Biochemist: Which surface of the target does the binder cover?

Structural biologist: A largely hydrophobic stretch of helices, strands and loops on the N-terminal of MaoC-like dehydratase domain-containing protein from Rhodobacterales. All structures and outcomes here are computed, not measured.

Biochemist: The target sequence is: MAGRQPVPGLRYDLTATLDDRVRALCAAPARQGELAHPIHAYLGGLAAMPQPIGDFSRALGLAFDAGPVLGECRLSFPGRLRVGQAYDATVEVLDLTRKPSRRFGRADHLALAITLSDPSGPASLLHFKMITPVVDDG

The starting nanobody is: QLQLVESGGGLVQAGGSMRLSCAASGSIDDGVIGWHRQAPGKQRELVAAIFLTYTLRDDSVKGRFTISRDNTKNTVYLQMNSLKVEDTAVYYCARGFFVLYDFETYWGQGTQVTVSS

Backbone model:
Amino acid sequence: MAGRQPVPGLRYDLTATLDDRVRALCAAPARQGELAHPIHAYLGGLAAMPQPIGDFSRALGLAFDAGPVLGECRLSFPGRLRVGQAYDATVEVLDLTRKPSRRFGRADHLALAITLSDPSGPASLLHFKMITPVVDDG
Amino acid sequence: QLQLVESGGGLVQAGGSMRLSCAASGSIDDGVIGWHRQAPGKQRELVAAIFLTYTLRDDSVKGRFTISRDNTKNTVYLQMNSLKVEDTAVYYCARGFFVLYDFETYWGQGTQVTVSS
Repeated sequence: MAGRQPVPGLRYDLTATLDDRVRALCAAPARQGELAHPIHAYLGGLAAMPQPIGDFSRALGLAFDAGPVLGECRLSFPGRLRVGQAYDATVEVLDLTRKPSRRFGRADHLALAITLSDPSGPASLLHFKMITPVVDDG
Repeated sequence: QLQLVESGGGLVQAGGSMRLSCAASGSIDDGVIGWHRQAPGKQRELVAAIFLTYTLRDDSVKGRFTISRDNTKNTVYLQMNSLKVEDTAVYYCARGFFVLYDFETYWGQGTQVTVSS
């Protein structure tokens, strides 16, 4: 499961109007030229998954309805996110491991890499970690 | 439908502290959520926002305001310290997230913060 071939996601159309709306919700200065807010690596990455994160998680056998929490996230930018550009998403499961948890007793740890790419290559990378309680009778 | 309910506002003297709470009726794990304020006769302005593990703050409140969240309670907090008369405003909680392909925004009804000299 983990470390297999990345799964194609959806196309993320990063318009100036969308970036303006996102910037209005963040403590961000006005856009300089065409550079979009870096938060699109997160928002766009999740929005462009082949399925919503809940359905994606349930397909992996995770008890998403039991109340997962965010573990850790990192954003990195091998390229740039620009308004007026569309990006193709890919999703890779980096890890899926059951571990002891102070909060849940036992929990499933999911690590994903979500890449937004333009024709020149990867523009952004989201490493996303989610922790899901283990439900015994599933 | 997602609802956002602010609380914790009121009257405070300059130099004092206050904590605002924003309770959401659903999960806040997958978007951006933050605080905006509107002073009398002014446009609404962003104060602070949180997404993932990142926090953002307007320059005017750096060092004085801290945003945090408790995802188990679907609640976001704004800790306001060293309050100034200029911080007097209605404070609104706001959330943005994708529903399928549409980026949607939701606003609370606001809570009044009044800072007296």

Both are numbered sequentially, without antibody numbering. Would the binder substitutions Ala49Thr/Tyr54Phe/Gly96Ser, in CDR2 and CDR3, compromise its hold?

Structural biologist: The start has no reliable pose, so its contacts are unknown. Yes, the predicted hold weakens. The variant has no reliable pose either, leaving the cause open.

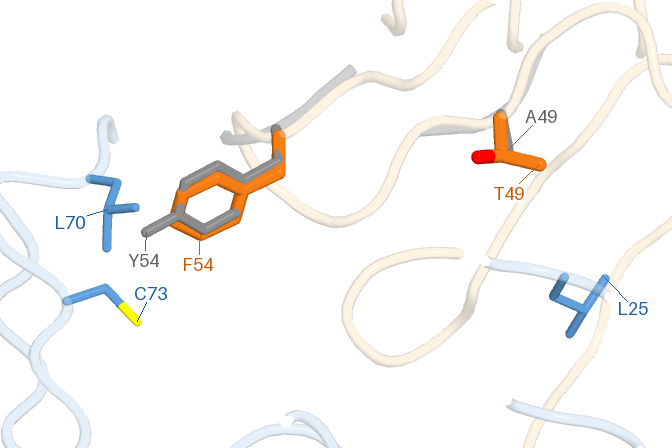
Tyr54Phe/Ala49Thr near target Leu25, Leu70 and Cys73, with the old binder laid onto the new pose, old side chains gray, new ones orange and target residues blue. Only one of the repeated predictions is pictured each time, with dashes for its possible hydrogen bonds; the text counts only contacts that most of the models share.

Biochemist: Can Phe51Asn/Glu104Tyr, also in CDR2 and CDR3, out-bind the start?

Structural biologist: No, it is predicted to fall short, with no trustworthy contacts to explain why.

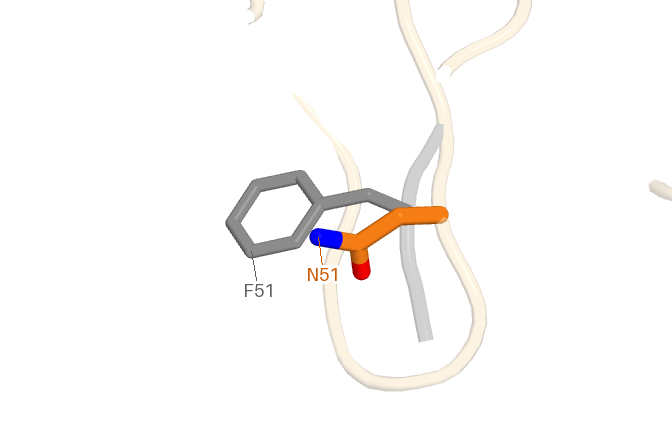
Phe51Asn, with the old binder laid onto the new pose and no target residue near enough to draw.

Biochemist: Does Leu52Gln, making CDR2 more polar, cost us anything?

Structural biologist: Yes, some predicted binding is lost. The placement remains uncertain, and we keep the start.

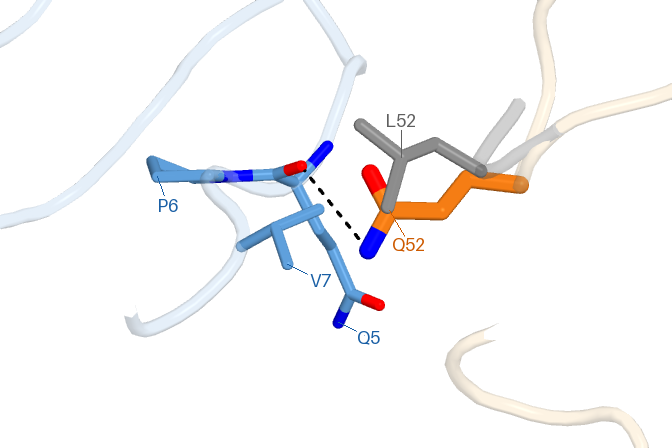
Leu52Gln near target Gln5, Pro6 and Val7, with the old binder laid onto the new pose.

Biochemist: True or false: Leu56Asn, in CDR2, binds less tightly than the start.

Structural biologist: False; it is predicted to bind more tightly and becomes the best design so far. A credible pose appears, with Asn56 hydrogen-bonding to the backbone of target Cys26 and Ala27 and resting against Ala27. Its amide probably anchors this pose at the helix end.

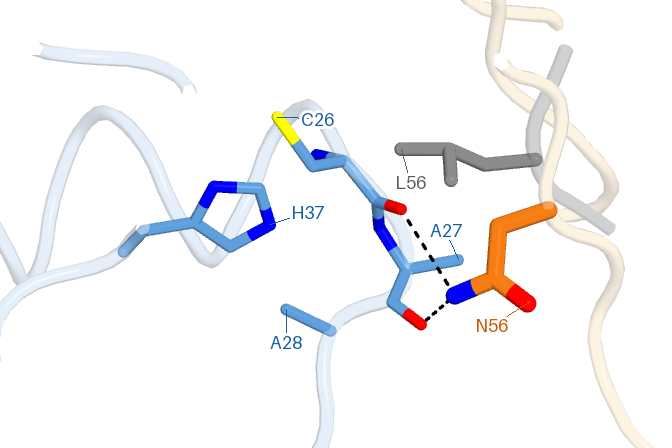
Leu56Asn beside target Cys26, Ala27, Ala28 and His37.

Biochemist: What does Phe51Tyr/Tyr54Leu/Phe103Ile do to affinity?

Structural biologist: Phe51 lies against target His37 and Ile39, Tyr54 grazes target Leu75, and CDR3's Phe103 covers target Leu18, Arg21, Val22, Leu25 and Leu43. Predicted affinity drops sharply, and the pose becomes uncertain. Losing the ring at 103 may matter, but the substitutions cannot be separated.

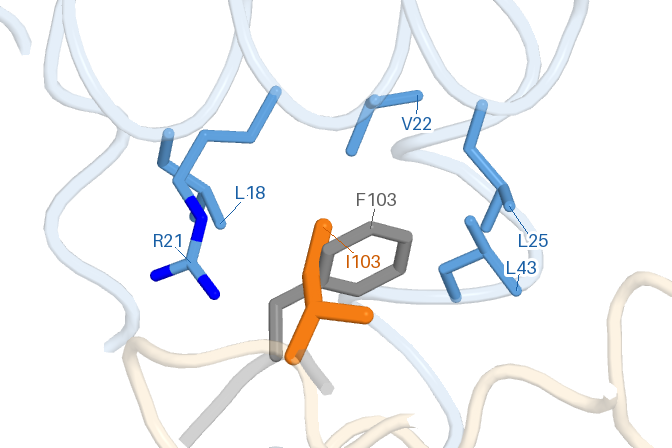
Phe103Ile among target Leu18, Arg21, Val22, Leu25 and Leu43.

Biochemist: Would Phe51Val/Leu52Gly/Asn56Leu compromise the hold?

Structural biologist: It replaces Phe51's ring, Asn56's hydrogen-bonding amide, and Leu52, which sits on target Tyr42, Cys73 and Leu75. The predicted hold tightens greatly, making this the best design so far.

The binder shifts: Val51 meets target Ile39, Tyr42 and Leu43, Gly52 skims Tyr42 and Leu70, and Leu56 rests on Cys26. In CDR1, Ser27 and Asp29 gain contacts while Ile28 loses some. Smaller CDR2 side chains may allow better seating, though no substitution earns the credit alone.

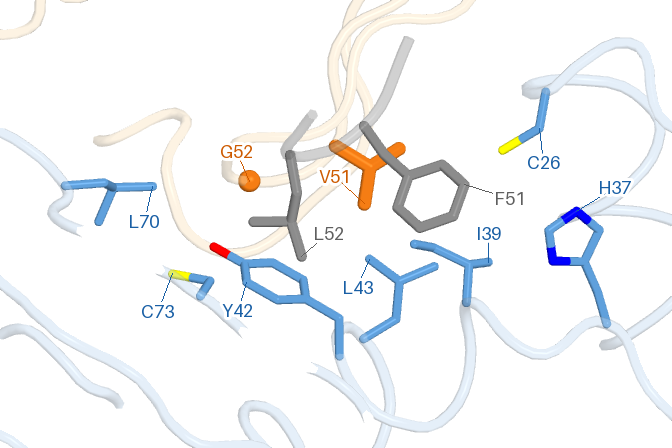
Phe51Val/Leu52Gly near target Ile39, Tyr42, Leu43 and Leu70.

Biochemist: Can Asp30Ser/Phe98Ile out-bind that design?

Structural biologist: CDR1's Asp30 brushes target Leu43, Leu46 and Ile53, while CDR3's Phe98 nestles against target Tyr12, Leu18, Leu43 and Ala47. No, the prediction falls far short. Ile98 keeps the same partners and Ser30 meets target Leu46, so local contacts explain little. Elsewhere, Tyr54 loses its hydrogen bond to the backbone of target Cys73, which may contribute.

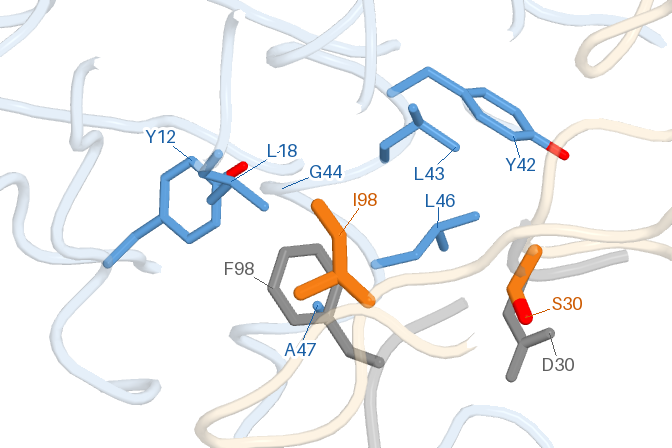
Phe98Ile/Asp30Ser near target Tyr12, Leu18, Leu43, Leu46 and Ala47.

Biochemist: Does Val51Tyr/Gly52Val/Phe103Ile cost us anything?

Structural biologist: Val51 and Gly52 face target Tyr42, and Phe103 covers the target helix from Leu18 to Leu25. Yes, much predicted binding is lost, along with any dependable pose. Crowding in CDR2 and losing the ring at 103 are both plausible causes.

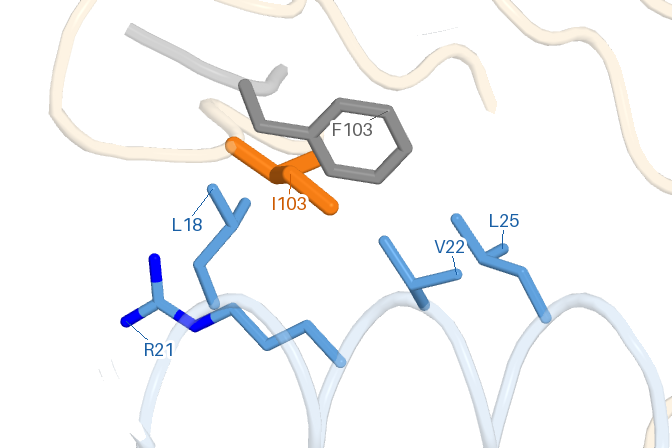
Phe103Ile beside target Leu18, Arg21, Val22 and Leu25.

Biochemist: True or false: Gly52Leu alone, beside target Tyr42 and Leu70, loosens binding.

Structural biologist: True; predicted binding is much weaker, with no convincing pose. Leucine fits the earlier arrangement, but the shifted one probably leaves it too little room.

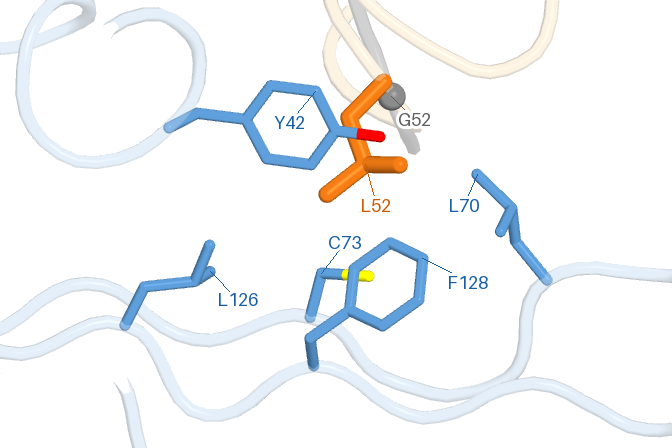
Gly52Leu laid onto the earlier design's pose, near target Tyr42, Leu70 and Cys73.

Biochemist: What does Phe103Tyr, on that Leu18 to Leu25 target helix, do to affinity?

Structural biologist: It greatly reduces predicted affinity and leaves the placement unresolved. Only a hydroxyl is added, so this mostly nonpolar site probably cannot accommodate its size or polarity.

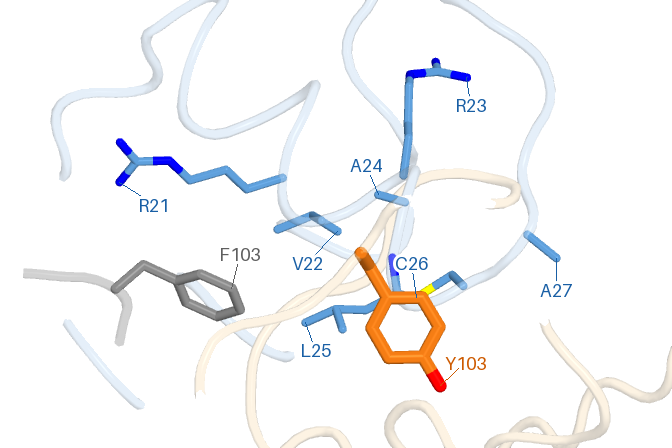
Phe103Tyr laid onto the earlier design's pose, near target Arg21, Val22 and Leu25.

Biochemist: Would Asp30Ser/Val32Phe/Tyr101Gly compromise the hold?

Structural biologist: Asp30 makes its light contacts, CDR1's Val32 leans on target Leu25, and CDR3's Tyr101 just reaches target Leu10. Yes, the modelled hold weakens. Phe32 spans target Leu25 and Cys26, Ser30 touches only lightly, and Gly101 has no stable partner. Phe103 stops packing against target Arg21, so the larger ring at 32 may disturb its neighbors.

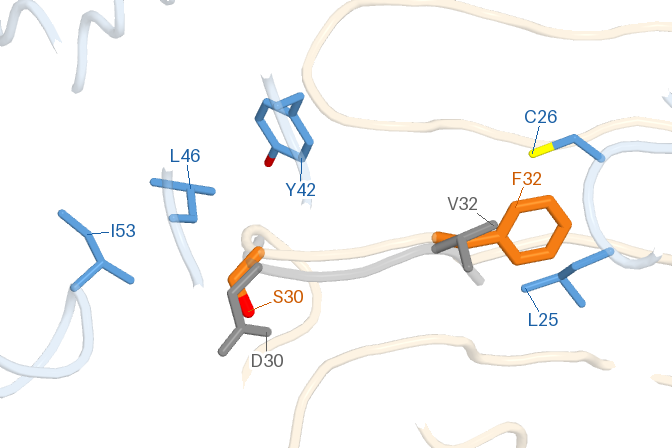
Val32Phe/Asp30Ser near target Leu25, Cys26, Tyr42 and Leu46.

Biochemist: Can Thr53Gly/Leu56Arg, in CDR2, out-bind the best design so far?

Structural biologist: Thr53 sits against target strand residues Leu70 and Cys73, and Leu56 against target Cys26. No, it is predicted to fall far short. Both replacements make only glancing contact, and Ser27 and Asp29 lose packing. Glycine probably leaves a gap, while arginine's charge may suit this surface poorly.

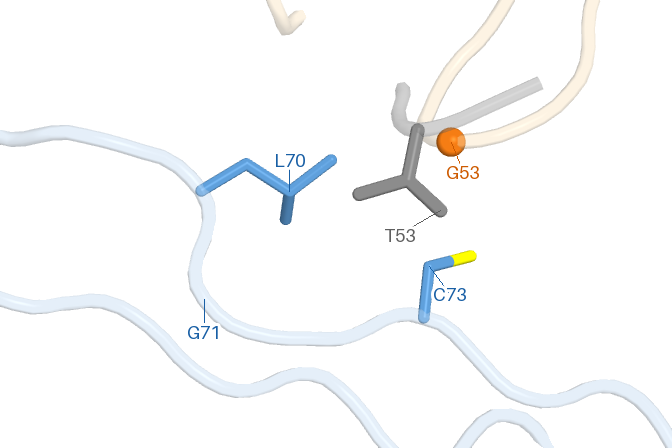
Thr53Gly beside target Leu70, Gly71 and Cys73.

Biochemist: Does Val32Tyr/Ala94Pro/Phe98Gln cost us anything?

Structural biologist: Val32 contacts target Leu25, Ala94 at the base of CDR3 grazes it, and Phe98 occupies its hydrophobic patch. Yes, the computed loss is large, with no reliable pose. Glutamine may be too polar there, proline could distort the loop, and tyrosine could crowd target Leu25.

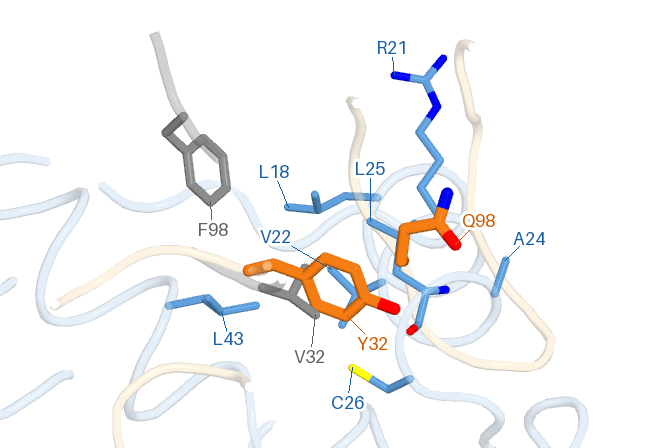
Phe98Gln/Val32Tyr laid onto the earlier design's pose, near target Leu18, Leu25 and Leu43.

Biochemist: True or false: Gly31Thr/Phe98Leu binds less tightly.

Structural biologist: CDR1's Gly31 brushes target Leu43, which Phe98 also contacts. True, predicted binding is far weaker, and the pose is uncertain. Leucine may be a poor stand-in for a flat ring, or threonine may lack room.

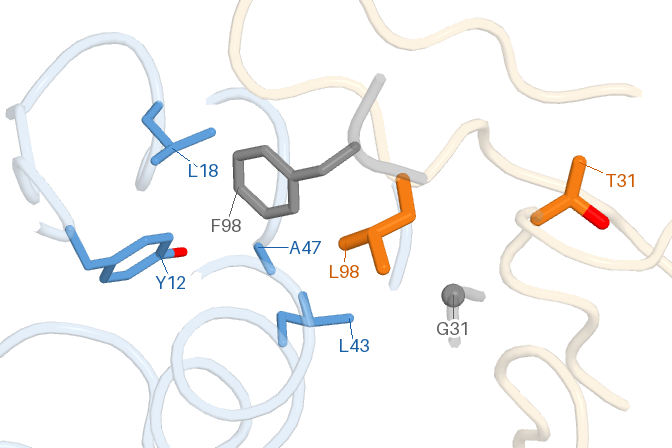
Phe98Leu/Gly31Thr near target Tyr12, Leu18, Leu43 and Ala47.

Biochemist: What does Ser27Leu/Asp30Leu/Tyr101Glu do to affinity?

Structural biologist: Ser27 rests on target Phe64; the other two touch the target only lightly. Predicted affinity falls. Leu27 keeps that partner, Leu30 reaches target Leu46, Ile53, Leu70 and Phe128, and Glu101 finds nothing steady. However, Asp29 loses its backbone hydrogen bond to target Tyr42, and both it and Thr53 leave target Leu70. The added packing may displace more useful contacts.

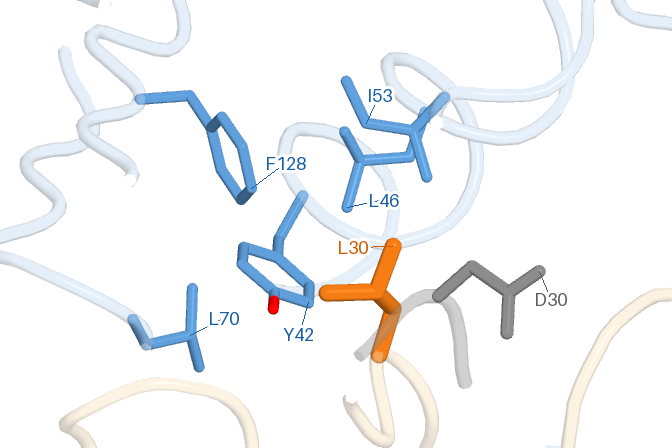
Asp30Leu among target Tyr42, Leu46, Ile53, Leu70 and Phe128.

Biochemist: Would Asp29Met/Leu56Phe compromise the hold?

Structural biologist: Asp29 contacts target Tyr42 and Leu70, and Leu56 only target Cys26. A loss is unlikely; the predicted hold tightens, and both substitutions are kept. Met29 retains the backbone hydrogen bond and lies among target Phe64, Pro68, Leu70, Phe128 and Met130. Phe56 covers target Cys26, His37 and Ile39. Both probably bury more nonpolar surface, though their shares are unknown.

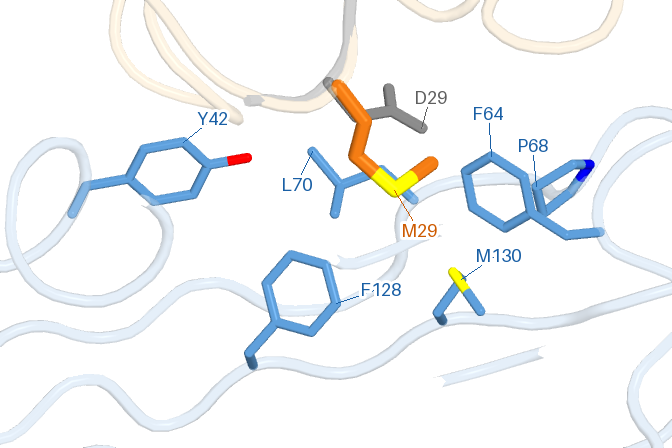
Asp29Met among target Tyr42, Phe64, Pro68, Leu70, Phe128 and Met130.

Biochemist: Which design is best overall?

Structural biologist: That one, carrying Asp29Met/Phe51Val/Leu52Gly/Leu56Phe. Its modelled interface is confident and ranks far above the start. Its sequence is: QLQLVESGGGLVQAGGSMRLSCAASGSIMDGVIGWHRQAPGKQRELVAAIVGTYTFRDDSVKGRFTISRDNTKNTVYLQMNSLKVEDTAVYYCARGFFVLYDFETYWGQGTQVTVSS

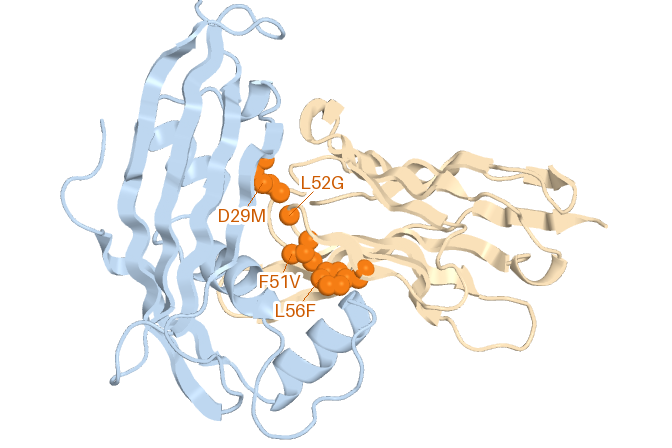
The whole final complex, with the target pale blue, the binder pale orange and side chains differing from the start as orange spheres.

Biochemist: So what does this target want from a binder?

Structural biologist: The predictions favor closely fitted hydrophobic contacts from all three loops. In CDR3, that means phenylalanines at 98 and 103 against the target helices. In CDR1, it means a flexible nonpolar residue at 29, reaching toward target Phe64 and Phe128. In CDR2, they favor compact Val51, side-chain-free Gly52, Thr53 against the strand and an aromatic ring at 56. Hydrogen bonds complete the interface, from the Met29 backbone to target Tyr42, from Tyr54 to the target Cys73 backbone, and from Thr105 and the Phe103 backbone to target Arg21.

The clearest things to avoid in this pose are leucine at 52 and tyrosine at 103. Replacing Phe98, enlarging positions 30 to 32 or putting arginine at 56 also looks unfavorable, though that evidence comes only from combined substitutions.